# Reading a helical face of the mitochondrial pyruvate carrier

A tryptophan sat in the middle of this binding site, offering both a broad ring to lie against and an NH group for hydrogen bonding. It belonged to the target, a mitochondrial pyruvate carrier from the Aspergillaceae, which was paired with a 94-residue helical minibinder. Nothing was measured in a lab: every structure and outcome here was computed.

Target sequence: MTTPAPAVPSRTLQASALSFIALSIGHTLGGKQWTADPAYTIISNSKPWALGIVGWFQGSAFFFTTGLLHYQWARNPLALRDPTNKAIAVITNAMLWASSSWYFRYGIKENAVVVGLGAVLQGVAVLRSWF

Starting binder: MKELEKEFDENIKELEKLLKEILEMAPNADEDRKLILALAFEIAFFAIAFSIINYADIKEKYPDGDGEEAKKEMEEIIKVQKAAIKIAKKLMKL

The two are predicted to dock like this:
Amino acid sequence: MTTPAPAVPSRTLQASALSFIALSIGHTLGGKQWTADPAYTIISNSKPWALGIVGWFQGSAFFFTTGLLHYQWARNPLALRDPTNKAIAVITNAMLWASSSWYFRYGIKENAVVVGLGAVLQGVAVLRSWF
Amino acid sequence: MKELEKEFDENIKELEKLLKEILEMAPNADEDRKLILALAFEIAFFAIAFSIINYADIKEKYPDGDGEEAKKEMEEIIKVQKAAIKIAKKLMKL
Repeated sequence: MTTPAPAVPSRTLQASALSFIALSIGHTLGGKQWTADPAYTIISNSKPWALGIVGWFQGSAFFFTTGLLHYQWARNPLALRDPTNKAIAVITNAMLWASSSWYFRYGIKENAVVVGLGAVLQGVAVLRSWF
Repeated sequence: MKELEKEFDENIKELEKLLKEILEMAPNADEDRKLILALAFEIAFFAIAFSIINYADIKEKYPDGDGEEAKKEMEEIIKVQKAAIKIAKKLMKL
């Protein structure tokens, strides 16, 4: 067996990991803000209201967990050669673009831009590791 | 609407073709070229995701499929598809 190549950390995957942690924090703080909006609180204590709360803050956990995963990949980018990690990276990128597109469609420009920039950063970081 | 859906489908196929071409080009490209190809990939991939999400929403909002509003929204998707194809192709030539 030839000498294994040393793992070279990826700065772009580190940047993506940090952006996901920042997204998690901003998503949580934004959730506290928008769930207090009268347009939403008018349905307080209903099933759709509860589903909206749970779904939003699960999204915050998703960003945090995804950030940890990209940090792990940043320390060992060769892990992205594994088919399961490839699938996770692709699904993550697709979900970010789907989210950005939905926000854009309904006029939520700040979210569309922030999530879209996250998608570009994550996608470029992952693709550079595969190219 | 049928004509718009045909154009929509043709643009999706073109975007998919560009994704495949970028994946074929990238292994032999230098690092600066790989970055540009990654950007082109993301633009094409965005346009596909944008198309799918917006088309699904149009079908939910306009289940009968015939209104001028439905057609106008389809035309906006097609504009995004065409812009993404144009930009991705330009980046692929750099």

The binder's second helix ran along the site, from the target's Phe131 past the central Trp97 to Arg105. Each step made one or two swaps in the parent, the best design up to that point.

## Along the length of the site

The first step put methionine in place of Ala26, which touched the target's Phe131, and valine in place of Ile53, which lay against its Ala98 and Trp102. Predicted binding improved, and the pair became the parent. Met26 reached the target's Leu127 as well, and Val53 added its Ser101. Elsewhere, the binder's Leu23 and Pro27 met Phe131 and its Glu31 formed a salt bridge with Arg128, while its Leu39 left Val124 and its Glu42 left Leu127. The binder seems to have resettled, and neither swap could be credited alone.

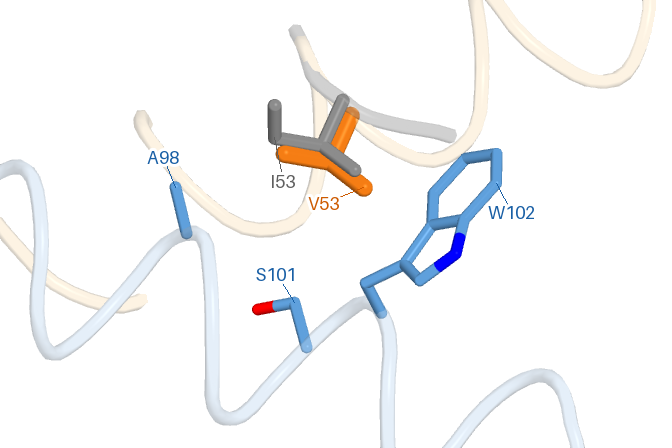
Valine in place of Ile53 beside the target's Ala98, Ser101 and Trp102, with the old side chain gray, the new one orange and the target blue. The close-ups each come from a single predicted structure, whose polar contacts are dashed; the discussion ignores those that don't recur across predictions.

Next came alanine in place of Glu42, which hydrogen-bonded to the target's Asn93 and Trp97 and touched its Gly123, and isoleucine back in place of Val53, which contacted Ala98, Ser101 and Trp102. With these swaps, the modelled association deteriorated sharply, and no reliable placement emerged. Isoleucine had been tolerated in the starting design, so suspicion fell on alanine, whose methyl group cannot make those hydrogen bonds.

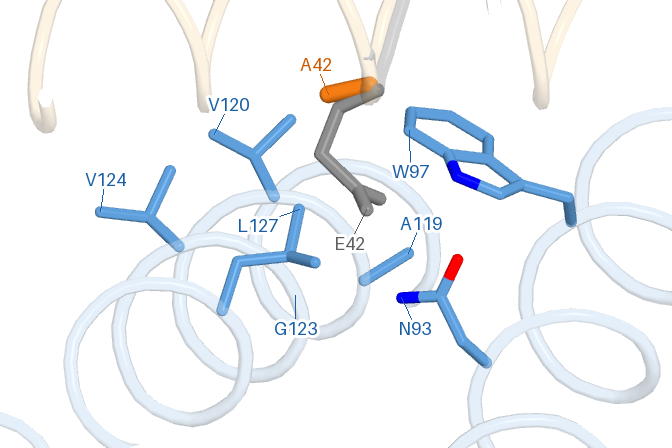
Alanine in place of Glu42, overlaid on the parent's pose near the target's Asn93, Trp97 and Gly123.

The binder's Asp57 formed a salt bridge with the target's Arg105, hydrogen-bonded to its Tyr106 and rested against its Trp102. The model suggested that lysine in place of Asp57 greatly hindered recognition. Lysine kept the bond to Tyr106 but lost Trp102 and the salt bridge. Its positive charge was probably unwelcome beside the arginine.

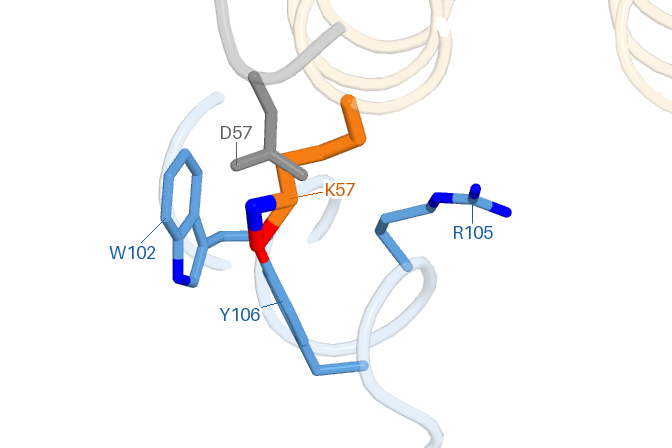
Lysine in place of Asp57, with the target's Trp102, Arg105 and Tyr106.

Another step combined isoleucine in place of Leu35, which grazed the target's Val124 and Arg128, with leucine in place of Phe50, which lay on its Ser101. This variant was predicted to bind less tightly than the parent. Ile35 settled against Arg128 and Leu50 still met Ser101, so the contacts did not explain the loss.

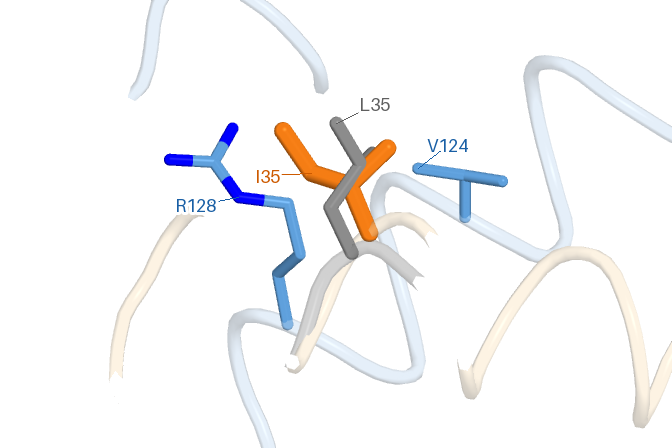
Isoleucine in place of Leu35, near the target's Val124 and Arg128.

## The aromatic tail and the central tryptophan

On the first helix, methionine went in place of Leu23, which touched only the target's Phe131. The computed verdict was better binding, and Met23 was carried forward. It contacted the target's Leu127, Trp130 and Phe131 together. Its long, flexible side chain likely fitted along this greasy patch where branched leucine could not reach.

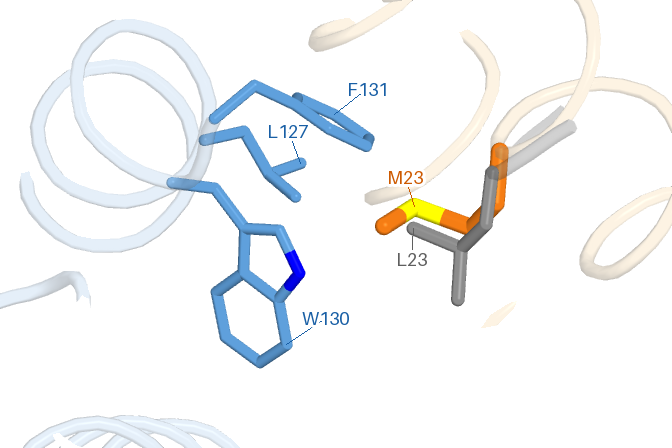
Methionine in place of Leu23, with the target's Leu127, Trp130 and Phe131.

The binder's Phe46 leaned on the target's Trp97. With leucine in place of Phe46, the predicted association weakened. Leucine still touched the tryptophan, but a flat ring was perhaps the better partner for it.

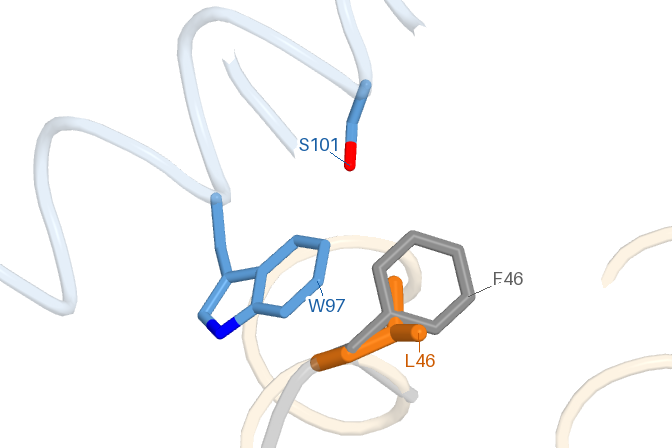
Leucine in place of Phe46, beside the target's Trp97 and Ser101.

Methionine in place of Phe45, which covered the target's Asn93, Ala94 and Trp97, came together with leucine in place of Asp57, the partner of its Trp102, Arg105 and Tyr106. The model suggested that the pair hindered recognition. Met45 retained only Ala94, and Leu57 touched Trp102 and Arg105 without any polar bonds. The binder's Leu35 gained contact with Val124, but losses at either swapped position could have outweighed that.

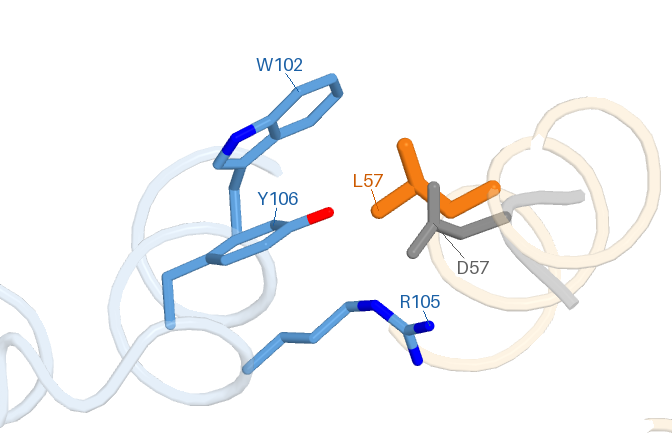
Leucine in place of Asp57, with the target's Trp102, Arg105 and Tyr106.

## Around Asn93 and Arg105

Aspartate in place of Glu42 shortened the side chain that hydrogen-bonded to the target's Asn93 and Trp97. Taken alone, this swap was predicted to bind far less tightly. Asp42 only brushed those residues and their neighbors. The charge was unchanged, so the likely problem was reach: one carbon shorter, the carboxylate no longer made the bonds.

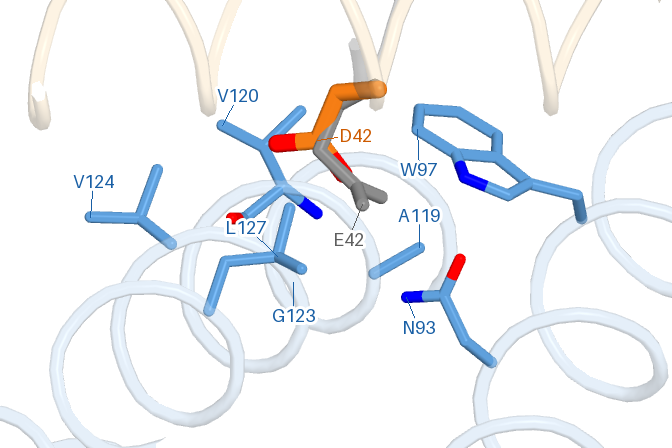
Aspartate in place of Glu42, among the target's Asn93, Trp97, Val120 and Gly123.

Then aspartate went in place of Phe45, the ring against the target's Asn93, Ala94 and Trp97. Computed binding fell steeply. Asp45 made only glancing contact with Asn93 and Trp97, and the binder's Asp57 stopped packing against Tyr106. A small charged group was presumably a poor substitute for a broad nonpolar surface.

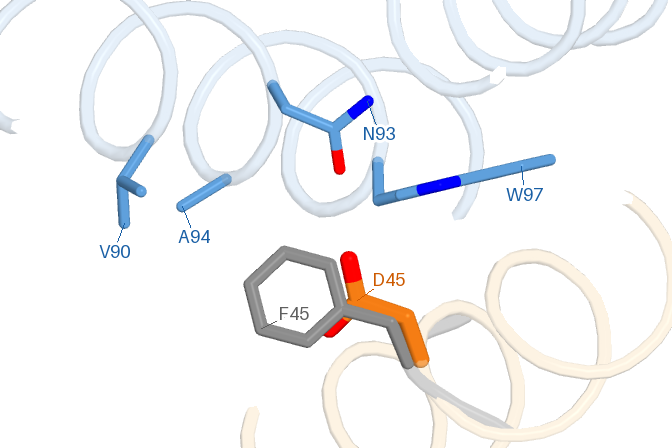
Aspartate in place of Phe45, near the target's Val90, Asn93, Ala94 and Trp97.

Two polar side chains were lengthened together: glutamine in place of Asn54, which hydrogen-bonded to the target's Arg105, and glutamate in place of Asp57, which engaged Trp102, Arg105 and Tyr106. With both, the modelled association deteriorated. Gln54 kept its bond and added one to the backbone of the target's Ser101. Glu57 still bonded to Tyr106, but no longer packed against it or formed the salt bridge. The pair may have crowded this corner, though neither swap was isolated.

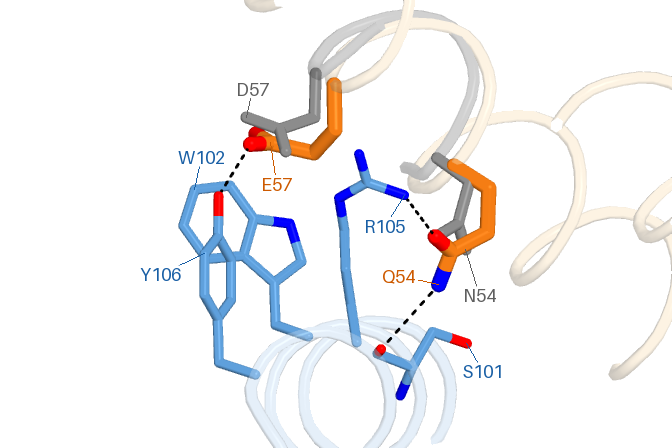
Glutamine in place of Asn54 and glutamate in place of Asp57, with the target's Ser101, Trp102, Arg105 and Tyr106.

Leucine in place of Phe45 kept a hydrophobic side chain facing the target's Asn93, Ala94 and Trp97. The model suggested that it severely hindered recognition. Leu45 scarcely reached Asn93 and Trp97, and a new hydrogen bond from the backbone of the binder's Phe50 to Ser101 did not compensate. Since methionine and aspartate had also covered less, the size and shape of the ring probably mattered.

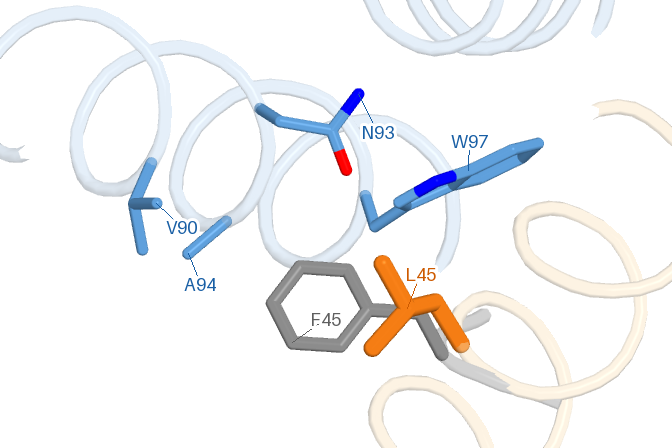
Leucine in place of Phe45, near the target's Val90, Asn93, Ala94 and Trp97.

Glutamine in place of Asp57 removed the charge from the residue facing the target's Trp102, Arg105 and Tyr106. On its own, this variant was expected to bind about as tightly as the parent, which was retained. Gln57 touched Trp102 and Arg105 and kept the hydrogen bond to Tyr106. The salt bridge thus looked dispensable, so its loss alone was unlikely to explain the earlier results here.

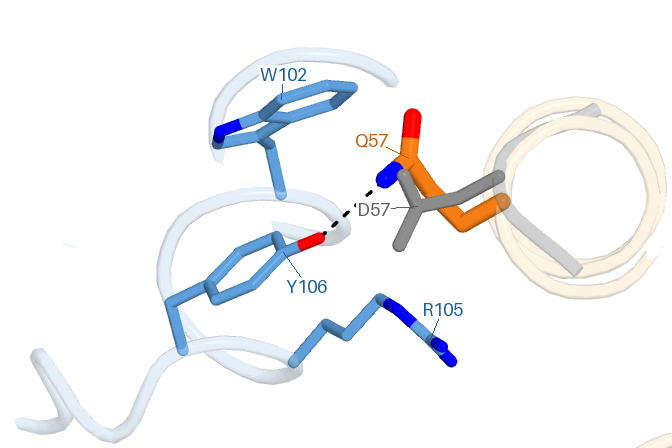
Glutamine in place of Asp57, with the target's Trp102, Arg105 and Tyr106.

## From the flanks to the center

Valine went in place of Leu39, which had lain against the target's Val124 in the starting design. Predicted binding was essentially unchanged, and the parent stayed. Val39 only skimmed Val124, suggesting that this edge position contributed little.

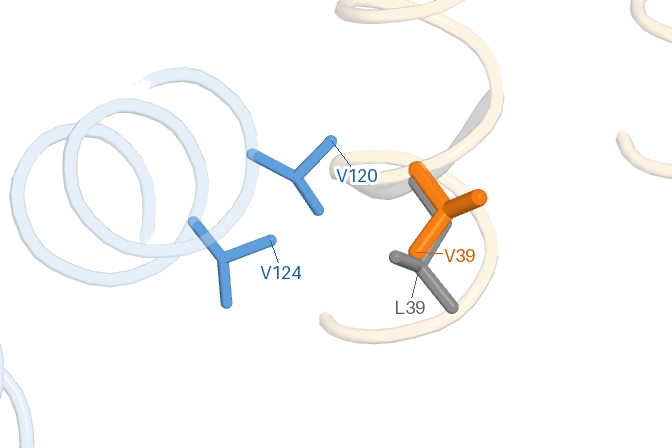
Valine in place of Leu39, near the target's Val120 and Val124.

The following step paired tryptophan in place of Pro27, which touched the target's Phe131, with threonine in place of Phe50, which touched its Ser101. With these swaps, the computed association deteriorated badly, and the binder could not be placed with confidence. Added bulk near Phe131 or lost coverage of Ser101 might have been responsible, but there were no trustworthy contacts to decide between them.

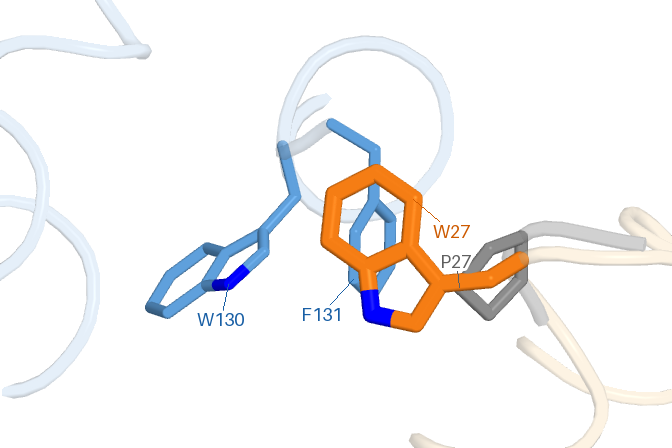
Tryptophan in place of Pro27, overlaid on the parent's pose beside the target's Trp130 and Phe131.

The binder's small Ala49 touched the target's Trp97. The model suggested that glutamine in place of Ala49 enhanced recognition, and this variant became the parent. Gln49 lay against both Ala94 and Trp97, while the binder's Leu35 gained contact with Val124. No new hydrogen bond to the target appeared, so the longer side chain likely helped by filling space.

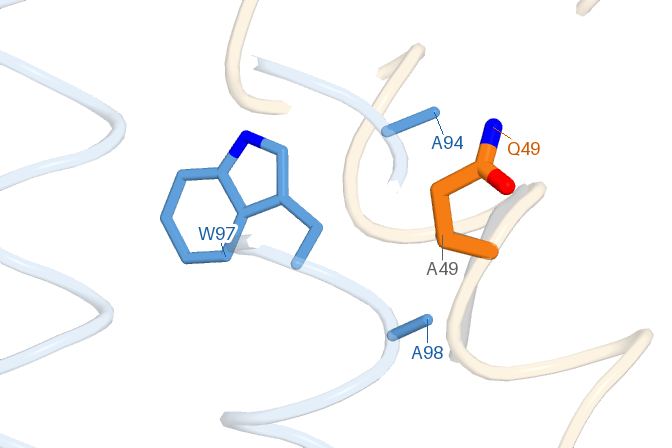
Glutamine in place of Ala49, with the target's Ala94, Trp97 and Ala98.

Aspartate in place of Met23, which spanned the target's Leu127, Trp130 and Phe131, was combined with glutamine in place of Glu42, the hydrogen-bond partner of its Asn93 and Trp97. This variant was predicted to bind far less tightly, and it yielded no dependable arrangement. A charge facing the greasy patch and an amide replacing the carboxylate were both plausible causes.

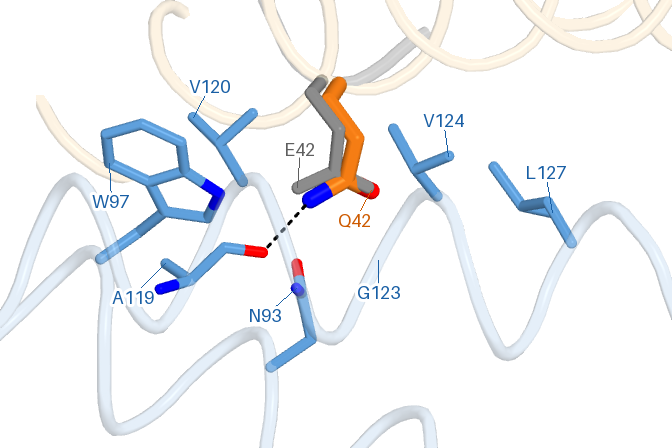
Glutamine in place of Glu42, near the target's Asn93, Trp97 and Gly123.

## What this target wants

The best design carried Met23, Met26, Gln49 and Val53. It had a confidently modelled interface and was predicted to bind far better than the starting binder.

Final binder: MKELEKEFDENIKELEKLLKEIMEMMPNADEDRKLILALAFEIAFFAIQFSIVNYADIKEKYPDGDGEEAKKEMEEIIKVQKAAIKIAKKLMKL

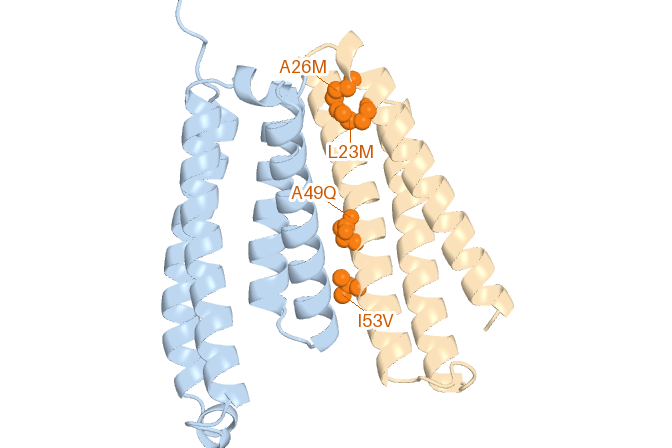
The final complex, with the target pale blue, the binder pale orange and side chains that differ from the start as orange spheres.

At the center, the predictions favored glutamate at binder position 42, long enough to hydrogen-bond to the target's Asn93 and Trp97. They also favored phenylalanines at 45 and 46, and glutamine over alanine at 49 to cover the target's Ala94 and Trp97.

At one end, they favored flexible, nonpolar methionine at 23 against the target's Leu127, Trp130 and Phe131. Met26 and Val53 were supported only as a pair. At the other end, binder position 57 suited aspartate or neutral glutamine, each touching the target's Trp102 and hydrogen-bonding to its Tyr106.

The predictions argued against shortening the binder's Glu42, trading its central rings for smaller side chains, or putting a positive charge at 57 beside the target's Arg105. Replacing the binder's Phe50 also fared poorly, though it was only ever tried alongside another swap.